The starting design was a 90-residue minibinder set against an ArsR family transcriptional regulator from Thermoprotei. None of the binders described here was made or assayed, and all structures and outcomes are predictions.

Target sequence: MVKIKIEDVLPSGERISITLEGREVNKRRIMQILDLLKIMGSPPSFKEEKLGETIWRIIVENYGDGSWFTSRELLLSLERELGINVKLNTVATYLLRFYRRGLLERDKVSGYGIKYRLKAFSTTLT

Starting sequence: MEKENLLIVKITMEFAKKNIEYLLRYANILEERLKEFLERKKKGEDVDEFDIIMLKVLIKMFKKQYKKLKKEGDDKSLIVEDTITIPIPQ

The binder's first strand, from Ile8 to Glu14, paired with a target strand through backbone hydrogen bonds, placing binder Val9, Ile11 and Met13 against target Leu20, Ile18 and Ile16. On the binder's first helix, Tyr26 lay against target Leu10, Pro11 and Met40 and hydrogen-bonded to Ser12 and Glu14. On its second helix, Phe50, Met54 and Leu55 covered the target helix from Arg29 to Leu36. Nearby, binder Asp48 formed salt bridges with target Arg28 and Arg29.

## Candidate 1

With L6N, N19I, L23F and R25S, the design ranked far worse than the start. Binder Asn19 had hydrogen-bonded to the backbone of target Ser12, which an isoleucine side chain cannot do, and binder Leu23 and Arg25 had also rested on the target. The complex could not be modelled reliably, so the cause remained uncertain.

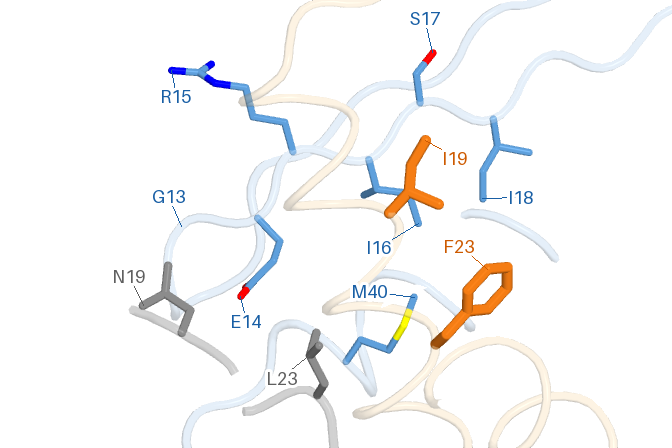
N19I and L23F are overlaid on the earlier pose near target Glu14, Ile16 and Met40, with old side chains gray, new ones orange and target residues blue. Each close-up shows one of several predicted models, with close polar atoms joined by dashes; a bond that most other predictions lack is treated as absent in the text.

## Candidate 2

The replacements I8V, L23I and L55M were predicted to be neutral, and the start remained the incumbent. Binder position 8 held target Glu21 through its backbone, which probably explains why valine served equally well. Binder Met55 kept the hydrophobic contact with target Leu36, while Ile23 only grazed target Glu14.

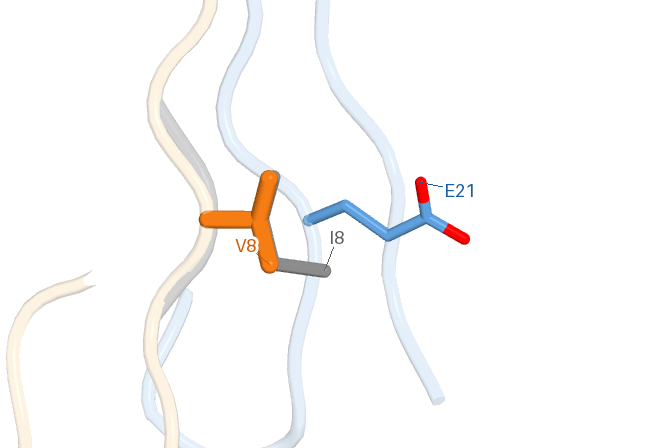
I8V is shown beside target Glu21.

## Candidate 3

Combining N5F, F50R and I88L made predicted affinity fall sharply. Binder Phe50 had lain against target Arg29, Gln32 and Ile33. Arginine would trade that aromatic packing for a positive charge beside another, a plausible liability, although no dependable pose emerged to confirm it.

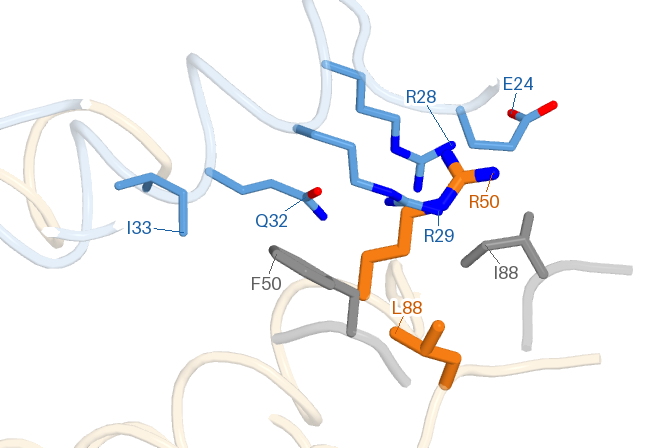
F50R and I88L are overlaid on the earlier pose with target Glu24, Arg28, Arg29, Gln32 and Ile33.

## Candidate 4

The candidate carrying I8T, K18E and R25L ranked worse. Binder Thr8 preserved the strand pairing, but Leu25 gave up arginine's contacts with target Pro44 and Gly83. The binder shifted, its Tyr26 losing the hydrogen bond to target Glu14 and its Leu30 leaving target Ile39. New contacts elsewhere apparently did not compensate.

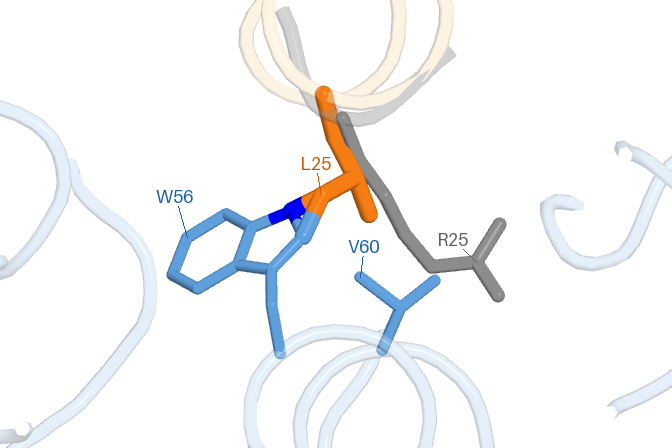
R25L appears with target Trp56 and Val60, the old binder superimposed on the new pose.

## Candidate 5

After L6G, K35Q and K64E, the modelled interface improved, and this candidate became the incumbent. Binder Leu6 had only brushed the target, whereas Gly6 made a backbone hydrogen bond with target Arg23, and binder Ile8 settled against target Glu21. Positions 35 and 64 made no lasting contact before or after, so the longer strand pairing was the likeliest explanation.

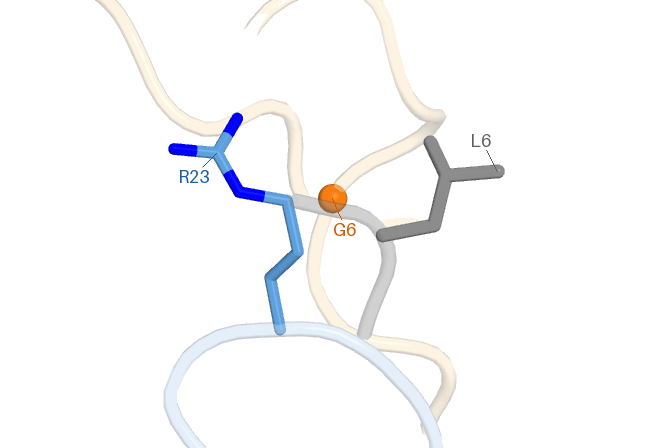
L6G is shown beside target Arg23.

## Candidate 6

N28Q, I29L and L58M together were predicted to be deleterious. Binder Met58 reached target Met40, but Leu29 kept little of isoleucine's contact with target Ile39, perhaps because it branches differently. The pose moved, breaking the hydrogen bonds from binder Gly6 to target Arg23 and from binder Tyr26 to target Glu14.

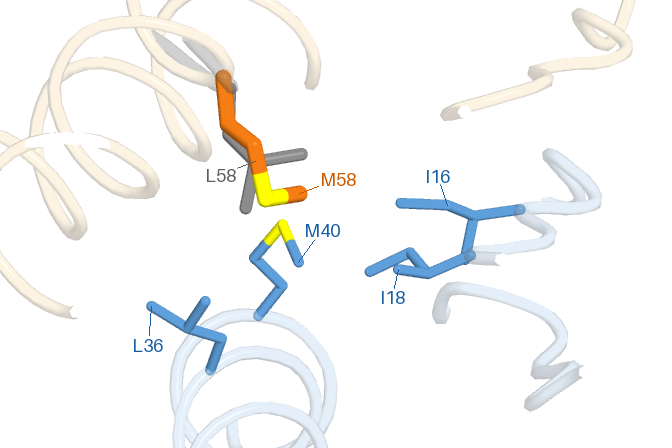
L58M appears among target Ile16, Ile18, Leu36 and Met40, the old binder superimposed on the new pose.

## Candidate 7

M1N, G6L, R25V and I88F left predicted affinity about level and were not carried forward. The restored binder Leu6 kept the backbone bond to target Arg23, so that bond did not require glycine. Binder Phe88 rested on target Arg23 and Glu24 as isoleucine had. Binder Val25 lost the contact with target Pro44, possibly offset by binder Ile29 reaching target Pro43.

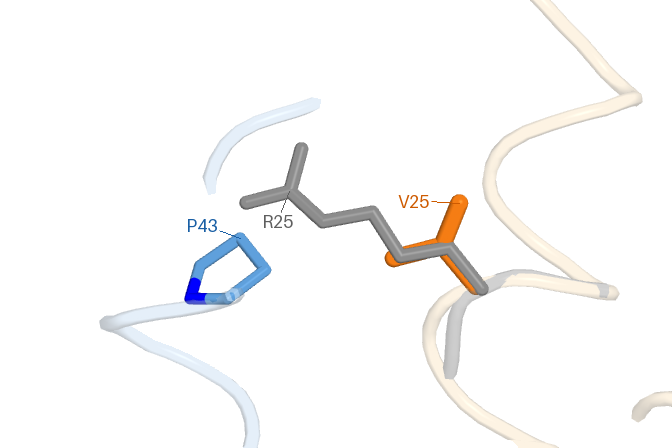
R25V appears near target Pro43, the old binder superimposed on the new pose.

## Candidate 8

With I11W, E21Y and E32L, the binder was predicted to bind worse. Each new side chain gained contact: Trp11 spread across target Ile16, Ile18 and Met40, Tyr21 met target Arg80, and Leu32 met target Pro44. However, the binder shifted, its Gly6 losing the bond to target Arg23 and its Tyr26 leaving target Pro11. The added bulk may have disturbed the existing fit.

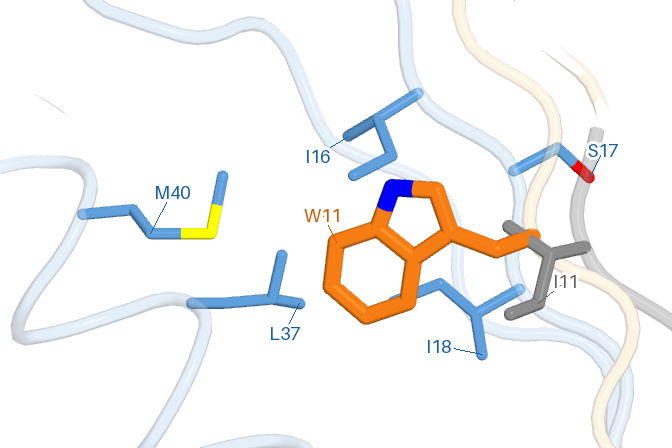
I11W is shown with target Ile16, Ile18, Leu37 and Met40.

## Candidate 9

Under N5E, G6R, Y22L and I88S, the modelled interface deteriorated. Binder Glu5 gained a salt bridge with target Arg23, and Leu22 still touched target Ser12. However, binder Arg6 lost the backbone bond to target Arg23, and the small Ser88 scarcely reached target Glu24. Looser contact around this end of the strand may have outweighed the new charge pair.

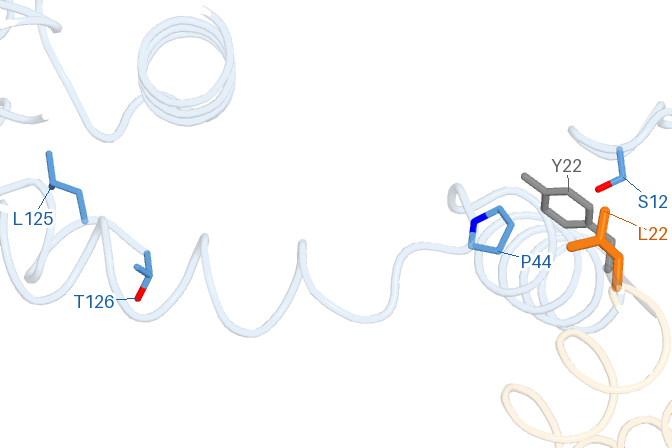
Y22L is shown with target Ser12, Pro44, Leu125 and Thr126.

## Candidate 10

The set E21D, M54A, L58E and I88M ranked far worse and yielded no reliable pose. Binder Met54 had covered target Ile18 and Leu36, with binder Leu58 at the edge of the same hydrophobic patch. Alanine would remove much of that cover and glutamate would bring a charge into nonpolar surroundings, so either could have contributed.

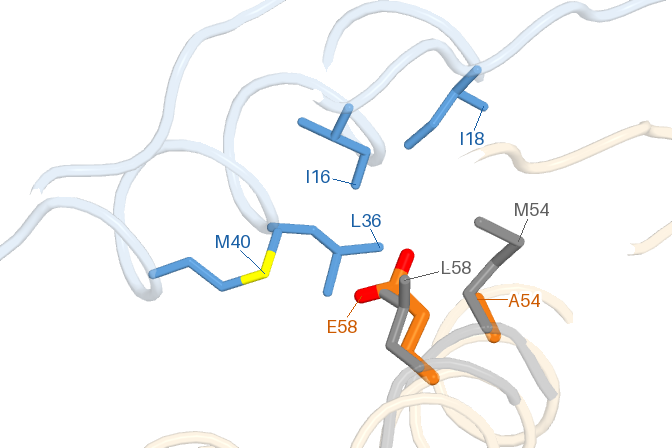
L58E and M54A are overlaid on the earlier pose near target Ile16, Ile18, Leu36 and Met40.

## Candidate 11

When L7K, R25M and F50Q were introduced, predicted affinity fell steeply. Binder Leu7 and Phe50 had both leaned on target Arg29, and also on target Leu20 and Ile33, respectively. The binder could no longer be placed with confidence, but lysine and glutamine presumably suited this largely nonpolar packing poorly.

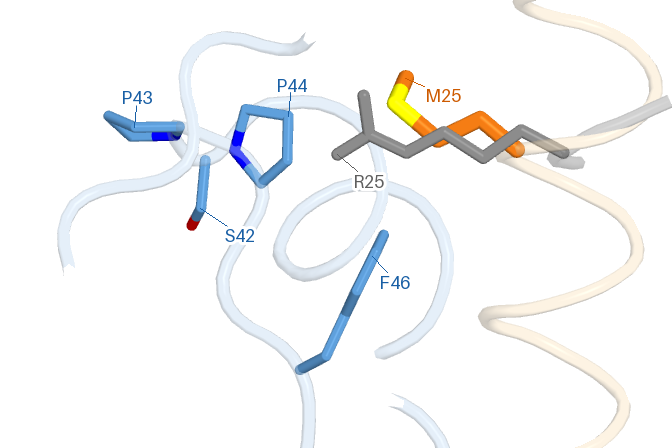
R25M is shown with target Ser42, Pro43, Pro44 and Phe46.

## Candidate 12

K10Y, F50Y, M54W and I88F were jointly predicted to be strongly deleterious. Binder Tyr50 kept only target Arg29, while the bulky Trp54 spread over target Gln32 and Ile33, where phenylalanine had rested. Binder Tyr10 added a hydrogen bond to target Glu21, but the pose shifted and the backbone bond to target Arg23 disappeared. Crowding between positions 50 and 54 was one possible cause.

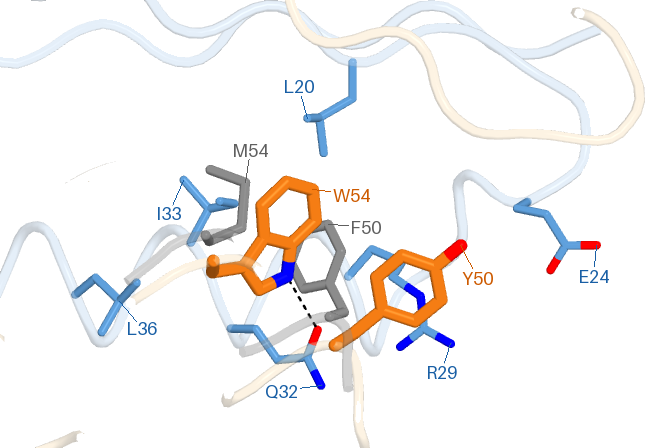
M54W and F50Y appear with target Leu20, Arg29, Gln32, Ile33 and Leu36, the old binder superimposed on the new pose.

## Candidate 13

With E4D, L7I, K63Y and D82K, the design was predicted to bind better and became the incumbent. Binder Ile7 kept leucine's contacts with target Leu20 and Arg29 and added Glu24 and Val25. Binder Tyr63 met target Phe121, where lysine had made no lasting contact. The pose shifted, bringing binder Asn28 onto target Trp56 and binder Glu32 into a salt bridge with target Arg101. The broader interface apparently outweighed the loss of the backbone bond to target Arg23, though no single replacement could be credited.

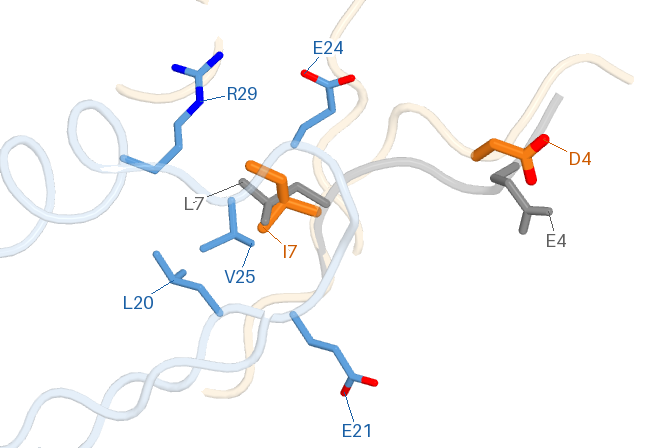
L7I and E4D appear with target Leu20, Glu24, Val25 and Arg29, the old binder superimposed on the new pose.

## Candidate 14

The candidate with E14I, K18R, K67G and K70F ranked level with the incumbent and was not kept. Binder Ile14 retained the backbone bond to target Arg15. Binder Phe70 lay against target Val60 and Glu61, giving up lysine's salt bridge with Glu61 but removing a like charge near target Arg57. The binder's first helix also exchanged contacts as the pose moved, and gains and losses seemed to cancel.

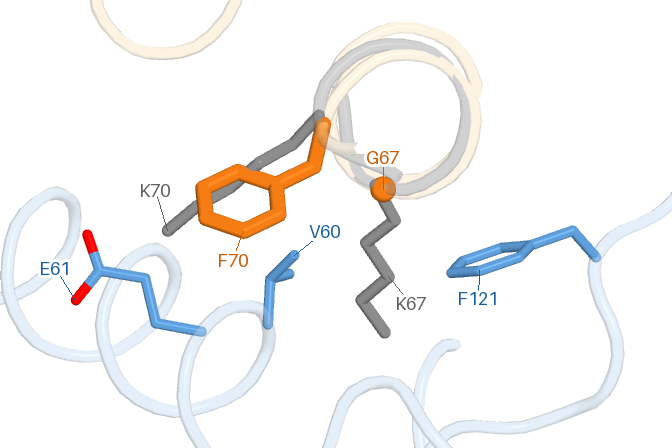
K70F and K67G appear with target Val60, Glu61 and Phe121, the old binder superimposed on the new pose.

## Candidate 15

I8L, Y22T, E32Y and K67T were predicted to be neutral, so the incumbent stayed. Binder Leu8 maintained the strand pairing, while Thr22 and Thr67 gained hydrogen bonds to target Ser12 and Trp56, respectively. In the shifted pose, these may have balanced the loss of salt bridges from binder positions 32 and 33 to target Arg101 and Asp35.

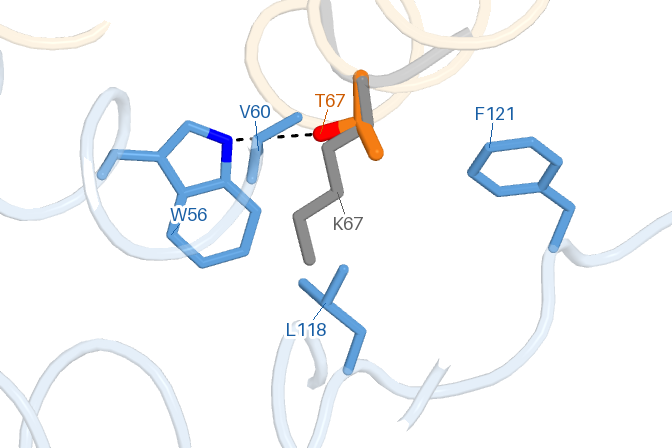
K67T appears with target Trp56, Val60, Leu118 and Phe121, the old binder superimposed on the new pose.

## Candidate 16

Following K10H, K42E and F50R, the modelled interface deteriorated greatly. Binder His10 kept the backbone bond to target Thr19, and position 42 stayed out of contact. Binder Arg50 formed a salt bridge with target Glu24, but abandoned phenylalanine's packing and placed its charge near target Arg29 as the pose shifted. That made F50R the likeliest cause.

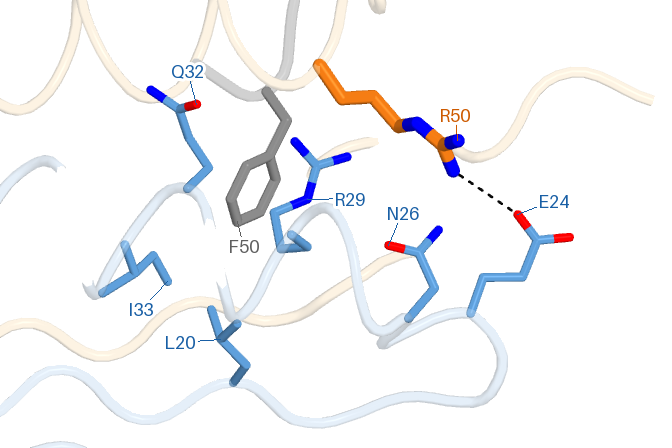
F50R is shown with target Glu24, Arg29, Gln32 and Ile33.

## The resulting design

Candidate 13 was the best overall, ranking better than the start with a confidently predicted interface. It carried L6G, K35Q and K64E from candidate 5, together with its own E4D, L7I, K63Y and D82K.

Final sequence: MEKDNGIIVKITMEFAKKNIEYLLRYANILEERLQEFLERKKKGEDVDEFDIIMLKVLIKMFYEQYKKLKKEGDDKSLIVEKTITIPIPQ

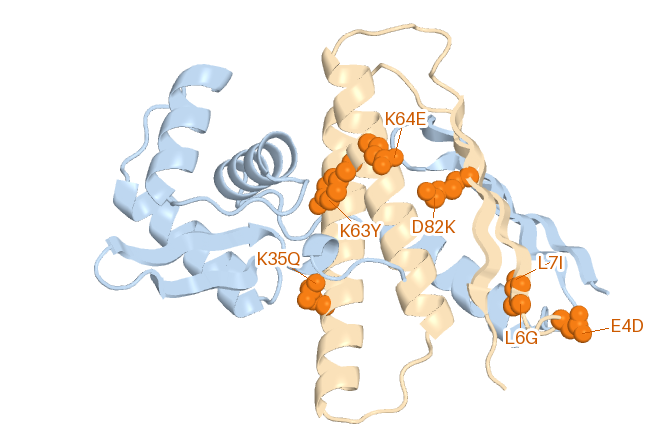
The whole final complex is shown with the target pale blue, the binder pale orange and side chains that differ from the start as orange spheres.

## What the predictions favored

The predictions favored a binder strand paired along target Arg15 to Glu21, with moderately sized hydrophobic side chains at binder positions 7, 9, 11 and 13. Positions 8 and 14, which bonded through the backbone, accepted other side chains in neutral candidates.

Against the target helix, the preferred arrangement was phenylalanine at binder position 50, methionine at 54 and leucine or methionine at 55. Every candidate that replaced Phe50, even with tyrosine, ranked far worse, although each carried other replacements too. Binder Asp48 and Asp51 supplied polar partners for target Arg28, Arg29 and Gln32, while the aromatic binder residues Tyr26 and Phe62 covered target Leu10 and Met40. These were never varied, so their value was inferred from contacts alone. The best design also reached target Phe121 with Tyr63.

The changes to avoid, judging from the combinations that ranked worse, were charged or polar side chains at binder positions 7, 50 and 58, alanine at 54, and tryptophan at 11 or 54. Extra local contacts did not ensure higher predicted affinity, and the candidates that improved kept both the central strand pairing and the hydrophobic cover over the target helix.